The target is a cystatin-B-like protein from Catostomidae.

Target sequence: MDQQQNGGWSVVESATPEVQNICNKVKTQVEAFIPEVAFDHFTAVSFAHQTGKRMNFVIKVDVETSVSVHVMVSAALPGYPEDLKVLRIQYPKSSSDPLQPF

Starting nanobody, numbered sequentially along the chain: QVQLVESGGGLVQAGGSLRLSCAASESTFSRYIMGWFRQAPGPEREFVATIFADGSRTYYRNSVKGRFTISRDNAKNTVYLQMNNMKPEDTAVYYCAARRSGGVIELGYLYYWGQGTQVTVSS

All structures and outcomes here are computed, with each effect judged from a predicted interface and nothing measured in a lab.

## Mutant 1: positions 50 and 103

The nanobody receives threonine 50 to arginine in CDR2 and glycine 103 to aspartate in CDR3. Thr50 rests against the target's Glu36, while Gly103 only grazes the target's Ile89, Gln90 and Tyr91.

The result is a predicted gain, and this mutant becomes the best design so far. Arg50 forms a salt bridge with Glu36, and Asp103 stays peripheral. The new charge pair is the likelier cause, although neither mutation is tested alone.

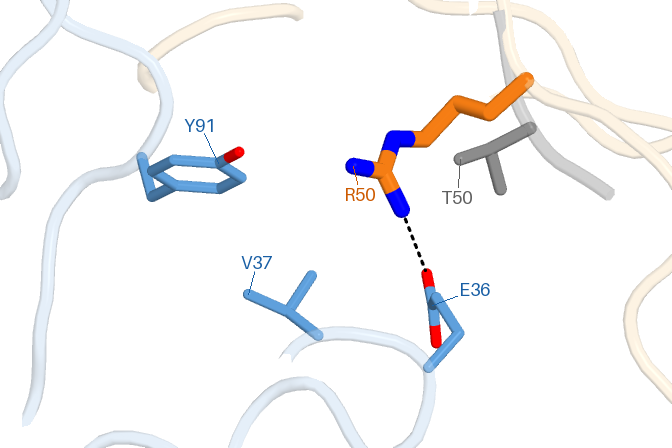
Threonine 50 to arginine near Glu36, Val37 and Tyr91, with the old side chain gray, the new one orange and target residues blue. Throughout, dashed lines are the polar contacts of just the one model drawn; the text counts only contacts that most of the models share.

## Mutant 2: positions 99, 106 and 111

CDR3 takes arginine 99 to tyrosine, glutamate 106 to proline and tyrosine 111 to aspartate. Arg99 hydrogen-bonds to the backbone of the target's Tyr91, and Tyr111 to its Glu36. Glu106 brushes target residues Phe33, Leu87 and Arg88.

This combination is expected to hurt and is dropped. Tyr99 lies against the target's Pro35, while Pro106 and Asp111 make only faint contact. The lost hydrogen bonds may matter, as may placing an acid near Glu36.

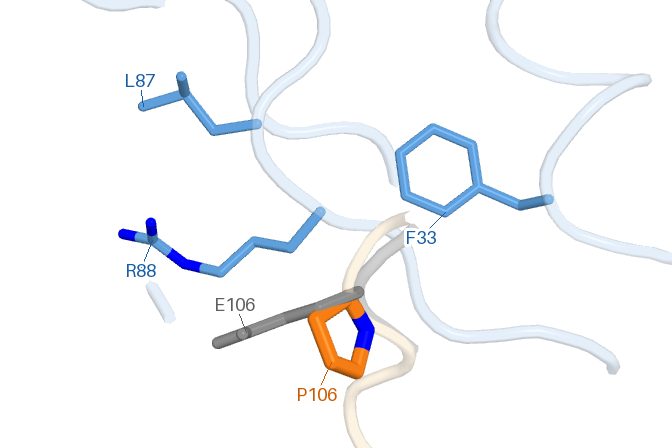
Glutamate 106 to proline, with the target's Phe33, Leu87 and Arg88.

## Mutant 3: positions 99, 101 and 105

The mutations are arginine 99 to lysine, serine 101 to asparagine and isoleucine 105 to glutamine. Arg99 bonds to the target's Tyr91 backbone, and Ser101 skims its Pro92. Ile105 sits against the target's Phe33, Ile34 and Ile89, pairing backbones with Ile89.

The mutant underperforms badly in silico and is discarded. Lys99 keeps the hydrogen bond and Asn101 meets Pro92. Gln105 retains the backbone pairing and bonds to the Phe33 backbone, but no longer packs against either isoleucine. A polar amide probably suits this hydrophobic patch poorly.

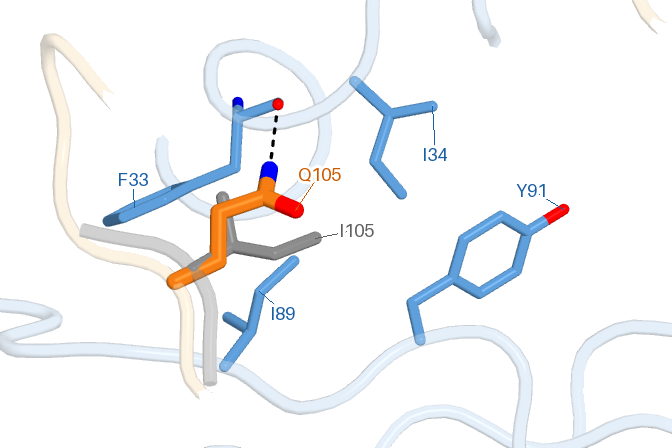
Isoleucine 105 to glutamine among the target's Phe33, Ile34, Ile89 and Tyr91.

## Mutant 4: positions 50, 52 and 102

This mutant combines arginine 50 to serine, phenylalanine 52 to tyrosine and glycine 102 to serine. On the target, Arg50 pairs with Glu36, Phe52 covers Val67 and Pro92, and Gly102 passes lightly along Gln90 to Lys93.

A large predicted loss rules it out. The model cannot place the nanobody reliably, so no new contacts can be read. The missing charge, a hydroxyl on a nonpolar surface or a less flexible CDR3 could each contribute.

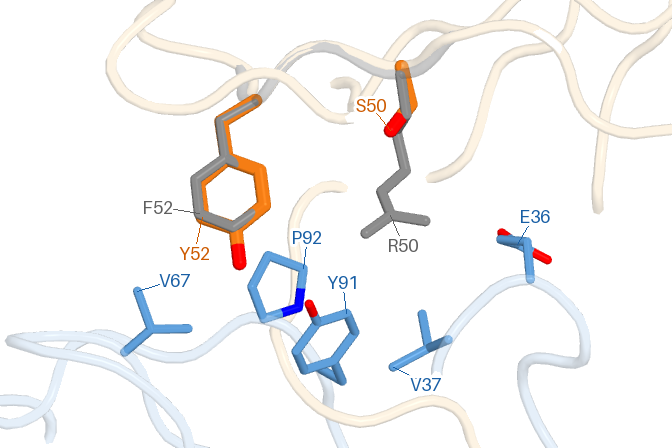
Phenylalanine 52 to tyrosine and arginine 50 to serine, laid onto the earlier pose near the target's Glu36, Val67 and Pro92.

## Mutant 5: positions 105, 107 and 111

Here CDR3 carries isoleucine 105 to valine, leucine 107 to proline and tyrosine 111 to lysine. Ile105 fills the target's Phe33, Ile34 and Ile89 patch, Leu107 leans on Phe33, and Tyr111 bonds to Glu36.

These mutations are expected to hurt, and none is kept. Val105 preserves the backbone pairing but misses Ile34, and neither Pro107 nor Lys111 holds a stable contact. The nanobody's Tyr109 picks up the target's Ile34 and Tyr91, while its Val104 loses Gln90. A shorter side chain at 105 may underfill the patch, though the neighbouring shifts blur the cause.

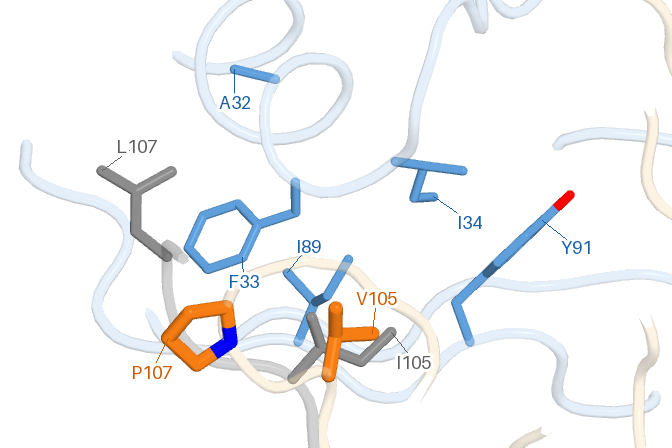
Isoleucine 105 to valine and leucine 107 to proline, with the target's Phe33, Ile34 and Ile89.

## Mutant 6: positions 33, 103 and 106

Isoleucine 33 to valine in CDR1 accompanies aspartate 103 to alanine and glutamate 106 to glutamine. The nanobody's Ile33 contacts the target's Pro92, while Asp103 and Glu106 hover at the edge of the target strand around Ile89.

The mutant outperforms the best design so far in silico and replaces it. All three positions keep essentially the same contacts, so these do not explain the gain. Removing negative charge may help against a site that includes acidic residues.

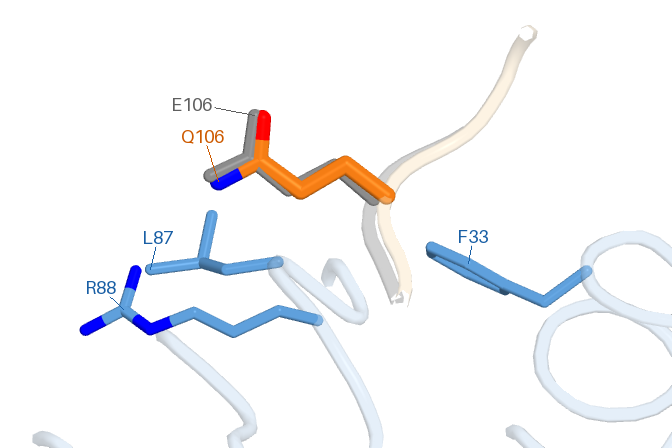
Glutamate 106 to glutamine beside the target's Phe33, Leu87 and Arg88.

## Mutant 7: positions 59, 102 and 104

The changes are tyrosine 59 to tryptophan, glycine 102 to alanine and valine 104 to asparagine. Tyr59, in CDR2, touches and hydrogen-bonds to the target's Glu64. Gly102 now makes a backbone hydrogen bond with the target's Pro92, and Val104 nestles against its Arg88, Gln90 and Phe102.

The predicted loss is large, and the mutant is set aside. No dependable pose emerges. Tryptophan lacks the bonding hydroxyl, alanine restricts the backbone and asparagine makes a packing position polar, so any could be responsible.

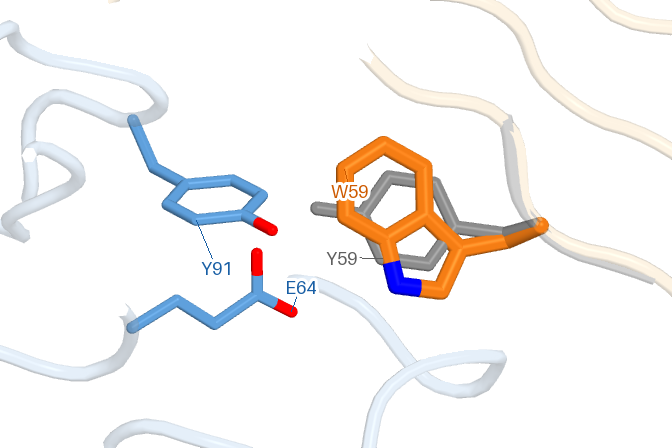
Tyrosine 59 to tryptophan, laid onto the earlier pose with the target's Glu64 and Tyr91.

## Mutant 8: positions 52, 59 and 104

Phenylalanine 52 to methionine joins tyrosine 59 to serine and valine 104 to glutamine. The old residues contact separate parts of the target: Phe52 at Val67 and Pro92, Tyr59 at Glu64, and Val104 at Arg88, Gln90 and Phe102.

Together they are expected to hurt severely and go no further. The binding mode becomes uncertain, plausibly because both CDR2 rings and a nonpolar CDR3 contact disappear at once.

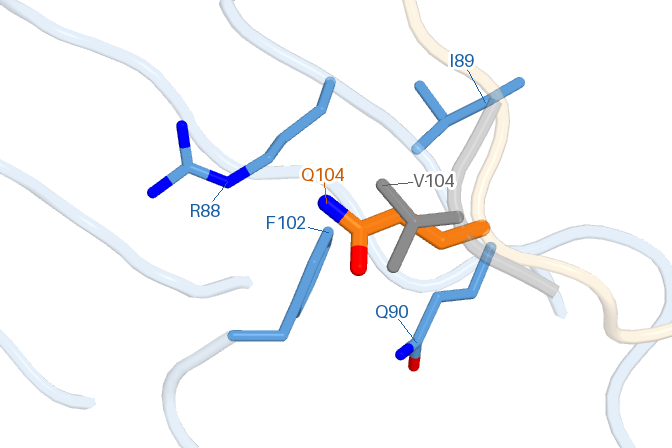
Valine 104 to glutamine, with the target's Arg88, Gln90 and Phe102.

## Mutant 9: positions 31 and 101

This pair is arginine 31 to leucine in CDR1 and serine 101 to alanine in CDR3. Arg31 has no consistent target partner, and Ser101 just reaches the target's Pro92.

In silico the mutant underperforms, leaving the best design so far unchanged. Leu31 also stays off the target, while Ala101 settles against Pro92. The contacts offer no explanation for the loss.

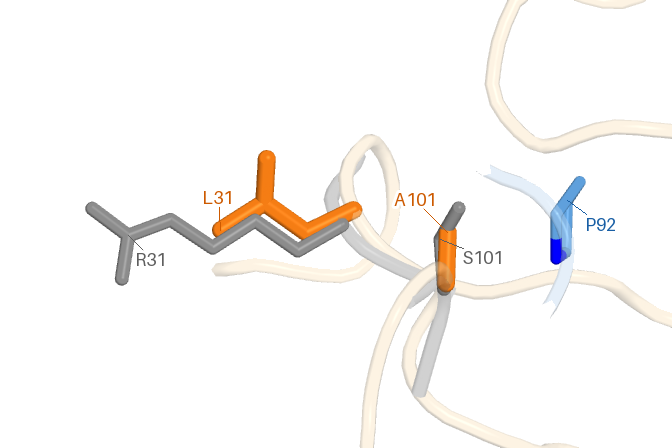
Serine 101 to alanine and arginine 31 to leucine, with the target's Pro92.

## Mutant 10: positions 50 and 52

CDR2 takes arginine 50 to threonine, restoring the starting residue, and phenylalanine 52 to leucine. Arg50 makes the salt bridge to the target's Glu36, and Phe52 spans its Val67 and Pro92.

A steep predicted loss follows, and both mutations are abandoned. The model finds no convincing arrangement. The starting design docks with Thr50, which suggests that losing the flat ring at 52 adds to the damage, although the backgrounds differ.

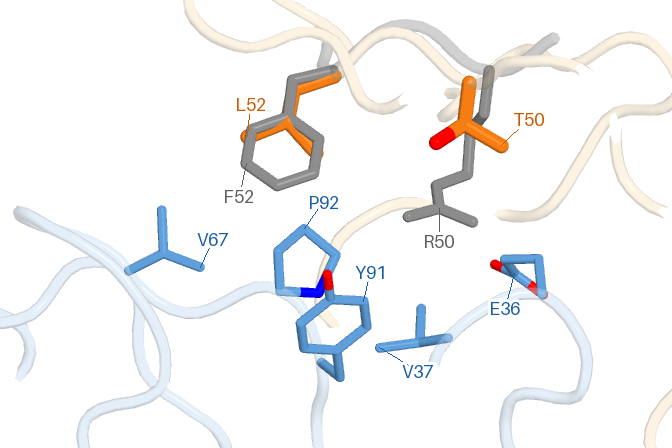
Phenylalanine 52 to leucine and arginine 50 to threonine near the target's Glu36, Val67 and Pro92.

## Mutant 11: positions 99 and 105

Arginine 99 to serine comes with isoleucine 105 to leucine. Arg99 reaches the target's Tyr91 backbone, and Ile105 fits against its Phe33, Ile34 and Ile89.

The pair is expected to hurt and is not retained. Ser99 loses steady contact, Leu105 keeps only its packing and backbone bond with Ile89, and the nanobody's Tyr111 releases Glu36. Serine is probably too short, and leucine's different branching may fit the patch less well.

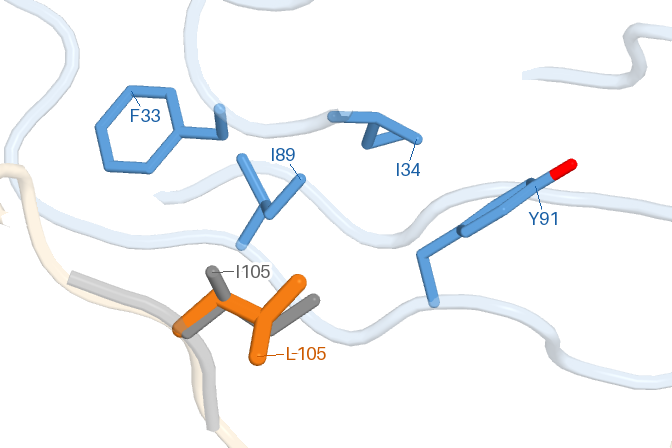
Isoleucine 105 to leucine among the target's Phe33, Ile34, Ile89 and Tyr91.

## Mutant 12: positions 31, 107 and 111

This mutant has arginine 31 to leucine, leucine 107 to proline and tyrosine 111 to proline. Arg31 makes no lasting target contact, Leu107 lies on the target's Ala32 and Phe33, and Tyr111 touches and bonds to its Glu36.

A predicted gain makes this the best design so far. Pro107 keeps Phe33, while Leu31 and Pro111 have no steady partner. The target's Pro35 gains packing from framework residues Phe37 and Phe47, plus a backbone hydrogen bond from Arg50. The prolines may shape CDR3 so that this face seats better. Leu31 and Pro107 each appeared in a losing mutant, so a combination's outcome says little about any one member.

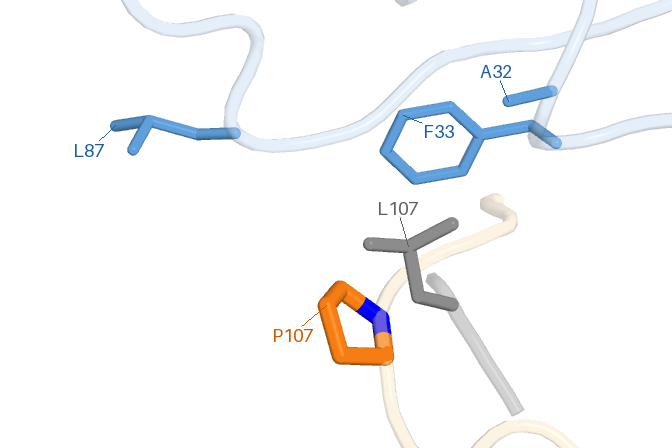
Leucine 107 to proline beside the target's Ala32, Phe33 and Leu87.

## Mutant 13: positions 50 and 102

The mutations are arginine 50 to tryptophan and glycine 102 to histidine. Both old residues hydrogen-bond to the target's backbone, Arg50 at Pro35 and Gly102 at Pro92.

This mutant underperforms by a wide margin in silico and is dropped. Trp50 packs against the target's Ile34, Val37 and Tyr91, and His102 against Lys93, but both hydrogen bonds vanish. Added bulk apparently cannot replace these polar links.

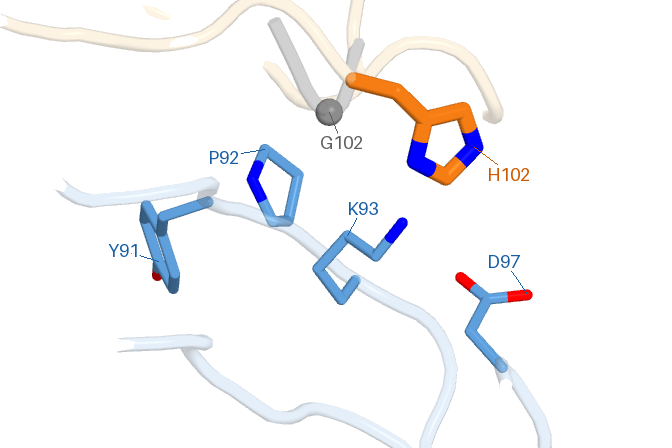
Glycine 102 to histidine near the target's Tyr91, Pro92, Lys93 and Asp97.

## Mutant 14: positions 50, 52 and 57

CDR2 receives arginine 50 to tyrosine, phenylalanine 52 to isoleucine and arginine 57 to threonine. Arg50 bonds to the target's Pro35, and Phe52 covers its Val67, Tyr91 and Pro92. Arg57 lies along the target's Val67, forms a salt bridge with Glu64 and bonds to the Thr65 backbone.

The set is expected to hurt greatly and is rejected. Tyr50 meets Ile34 and Pro35, Ile52 keeps only Pro92, and Thr57 scarcely reaches Glu64. The nanobody's Tyr59 moves its hydrogen bond from Glu64 to Tyr91. Dismantling the network around Glu64 likely contributes, alongside thinner packing at 52.

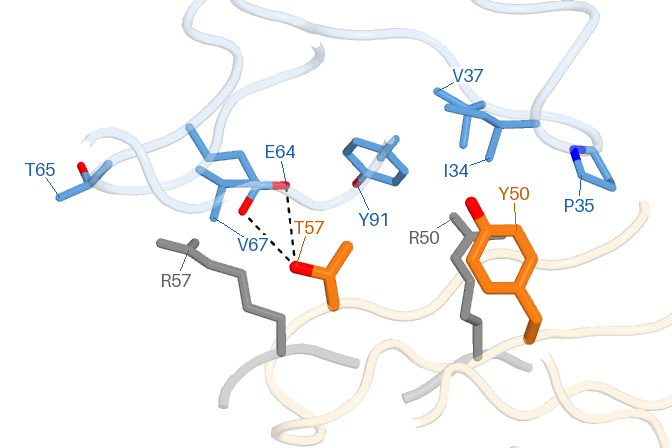
Arginine 57 to threonine and arginine 50 to tyrosine, with the target's Ile34, Pro35, Glu64, Thr65 and Val67.

## Mutant 15: positions 59, 102 and 104

Tyrosine 59 to tryptophan is combined with glycine 102 to phenylalanine and valine 104 to isoleucine. On the target, Tyr59 bonds to Glu64, Gly102 to the Pro92 backbone, and Val104 rests on Arg88, Gln90 and Phe102.

The outcome is a heavy predicted loss, and nothing carries forward. No trustworthy pose remains. Every replacement is larger, so crowding is plausible. Position 104 stays nonpolar here, unlike in mutant 7, which casts suspicion on 59 and 102 without clearing 104.

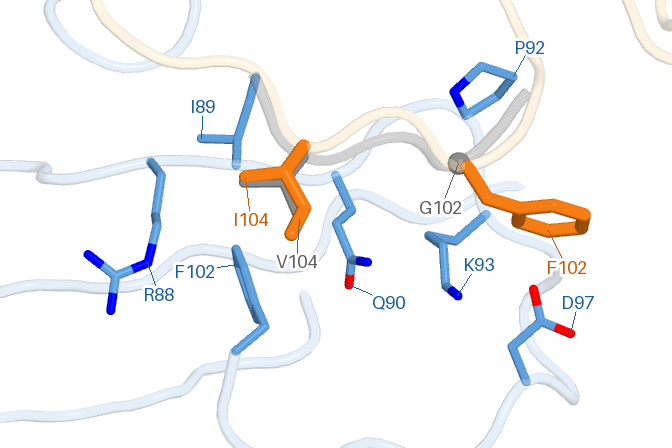
Valine 104 to isoleucine and glycine 102 to phenylalanine, with the target's Arg88, Gln90, Pro92 and Phe102.

## Mutant 16: positions 52, 103 and 106

The mutations are phenylalanine 52 to isoleucine, alanine 103 to valine and glutamine 106 to tyrosine. Phe52 sits on the target's Val67, Tyr91 and Pro92, Ala103 skims its Ile89 to Tyr91, and Gln106 contacts its Arg88.

It underperforms sharply in silico and is not kept. Val103 and Tyr106 match their predecessors' contacts, but Ile52 loses its hold on the target. The nanobody's Phe37 and Phe47 also leave Pro35, and Arg57 leaves Val67. The missing ring is the likeliest cause, consistent with the other mutants at 52.

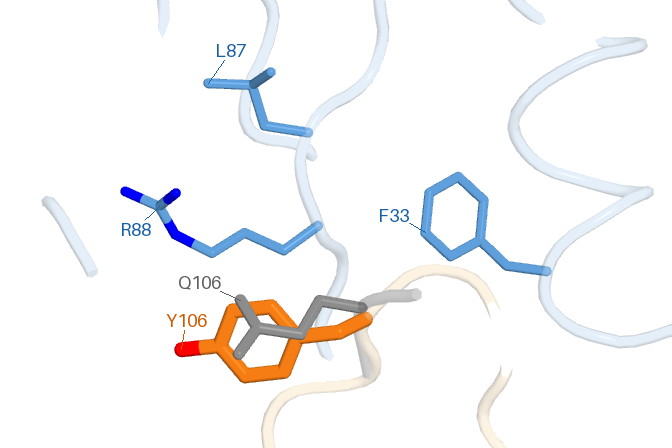
Glutamine 106 to tyrosine beside the target's Phe33, Leu87 and Arg88.

## The final design

Mutant 12 is the best overall, with a large predicted gain over the start and a confidently modelled interface. It carries Leu31, Val33, Arg50, Ala103, Gln106, Pro107 and Pro111.

Final sequence: QVQLVESGGGLVQAGGSLRLSCAASESTFSLYVMGWFRQAPGPEREFVARIFADGSRTYYRNSVKGRFTISRDNAKNTVYLQMNNMKPEDTAVYYCAARRSGAVIQPGYLPYWGQGTQVTVSS

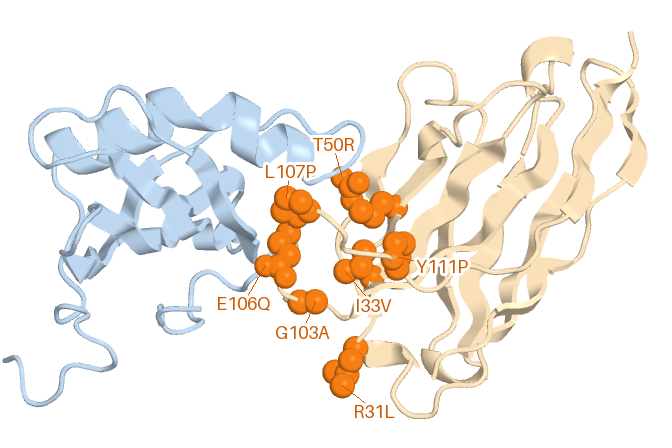
The final complex, with the target pale blue, the nanobody pale orange and side chains that differ from the start as orange spheres.

## What this target wants

In CDR2, the predictions favor phenylalanine at 52, covering the target's Val67, Tyr91 and Pro92, with Arg57 and Tyr59 holding its Glu64. The target's Pro35 and Glu36 loop suits Arg50, together with framework residues Phe37, Phe47 and Arg61, the last forming a salt bridge with Glu36 in the final model.

In CDR3, they favor Arg99 for the target's Tyr91 backbone, glycine at 102 for the Pro92 backbone, and a compact valine at 104. Isoleucine at 105 pairs backbones with the target's Ile89 and packs against Phe33. Neutral residues at 103 and 106 and prolines at 107 and 111 fit the best model, and the Tyr111 hydrogen bond appears dispensable.

The predictions argue against replacing Phe52, removing the CDR2 arginines or the Tyr59 ring and hydroxyl, adding any side chain at 102, or making 104 or 105 polar. Every mutant changes several positions, so these preferences remain inferences from combinations.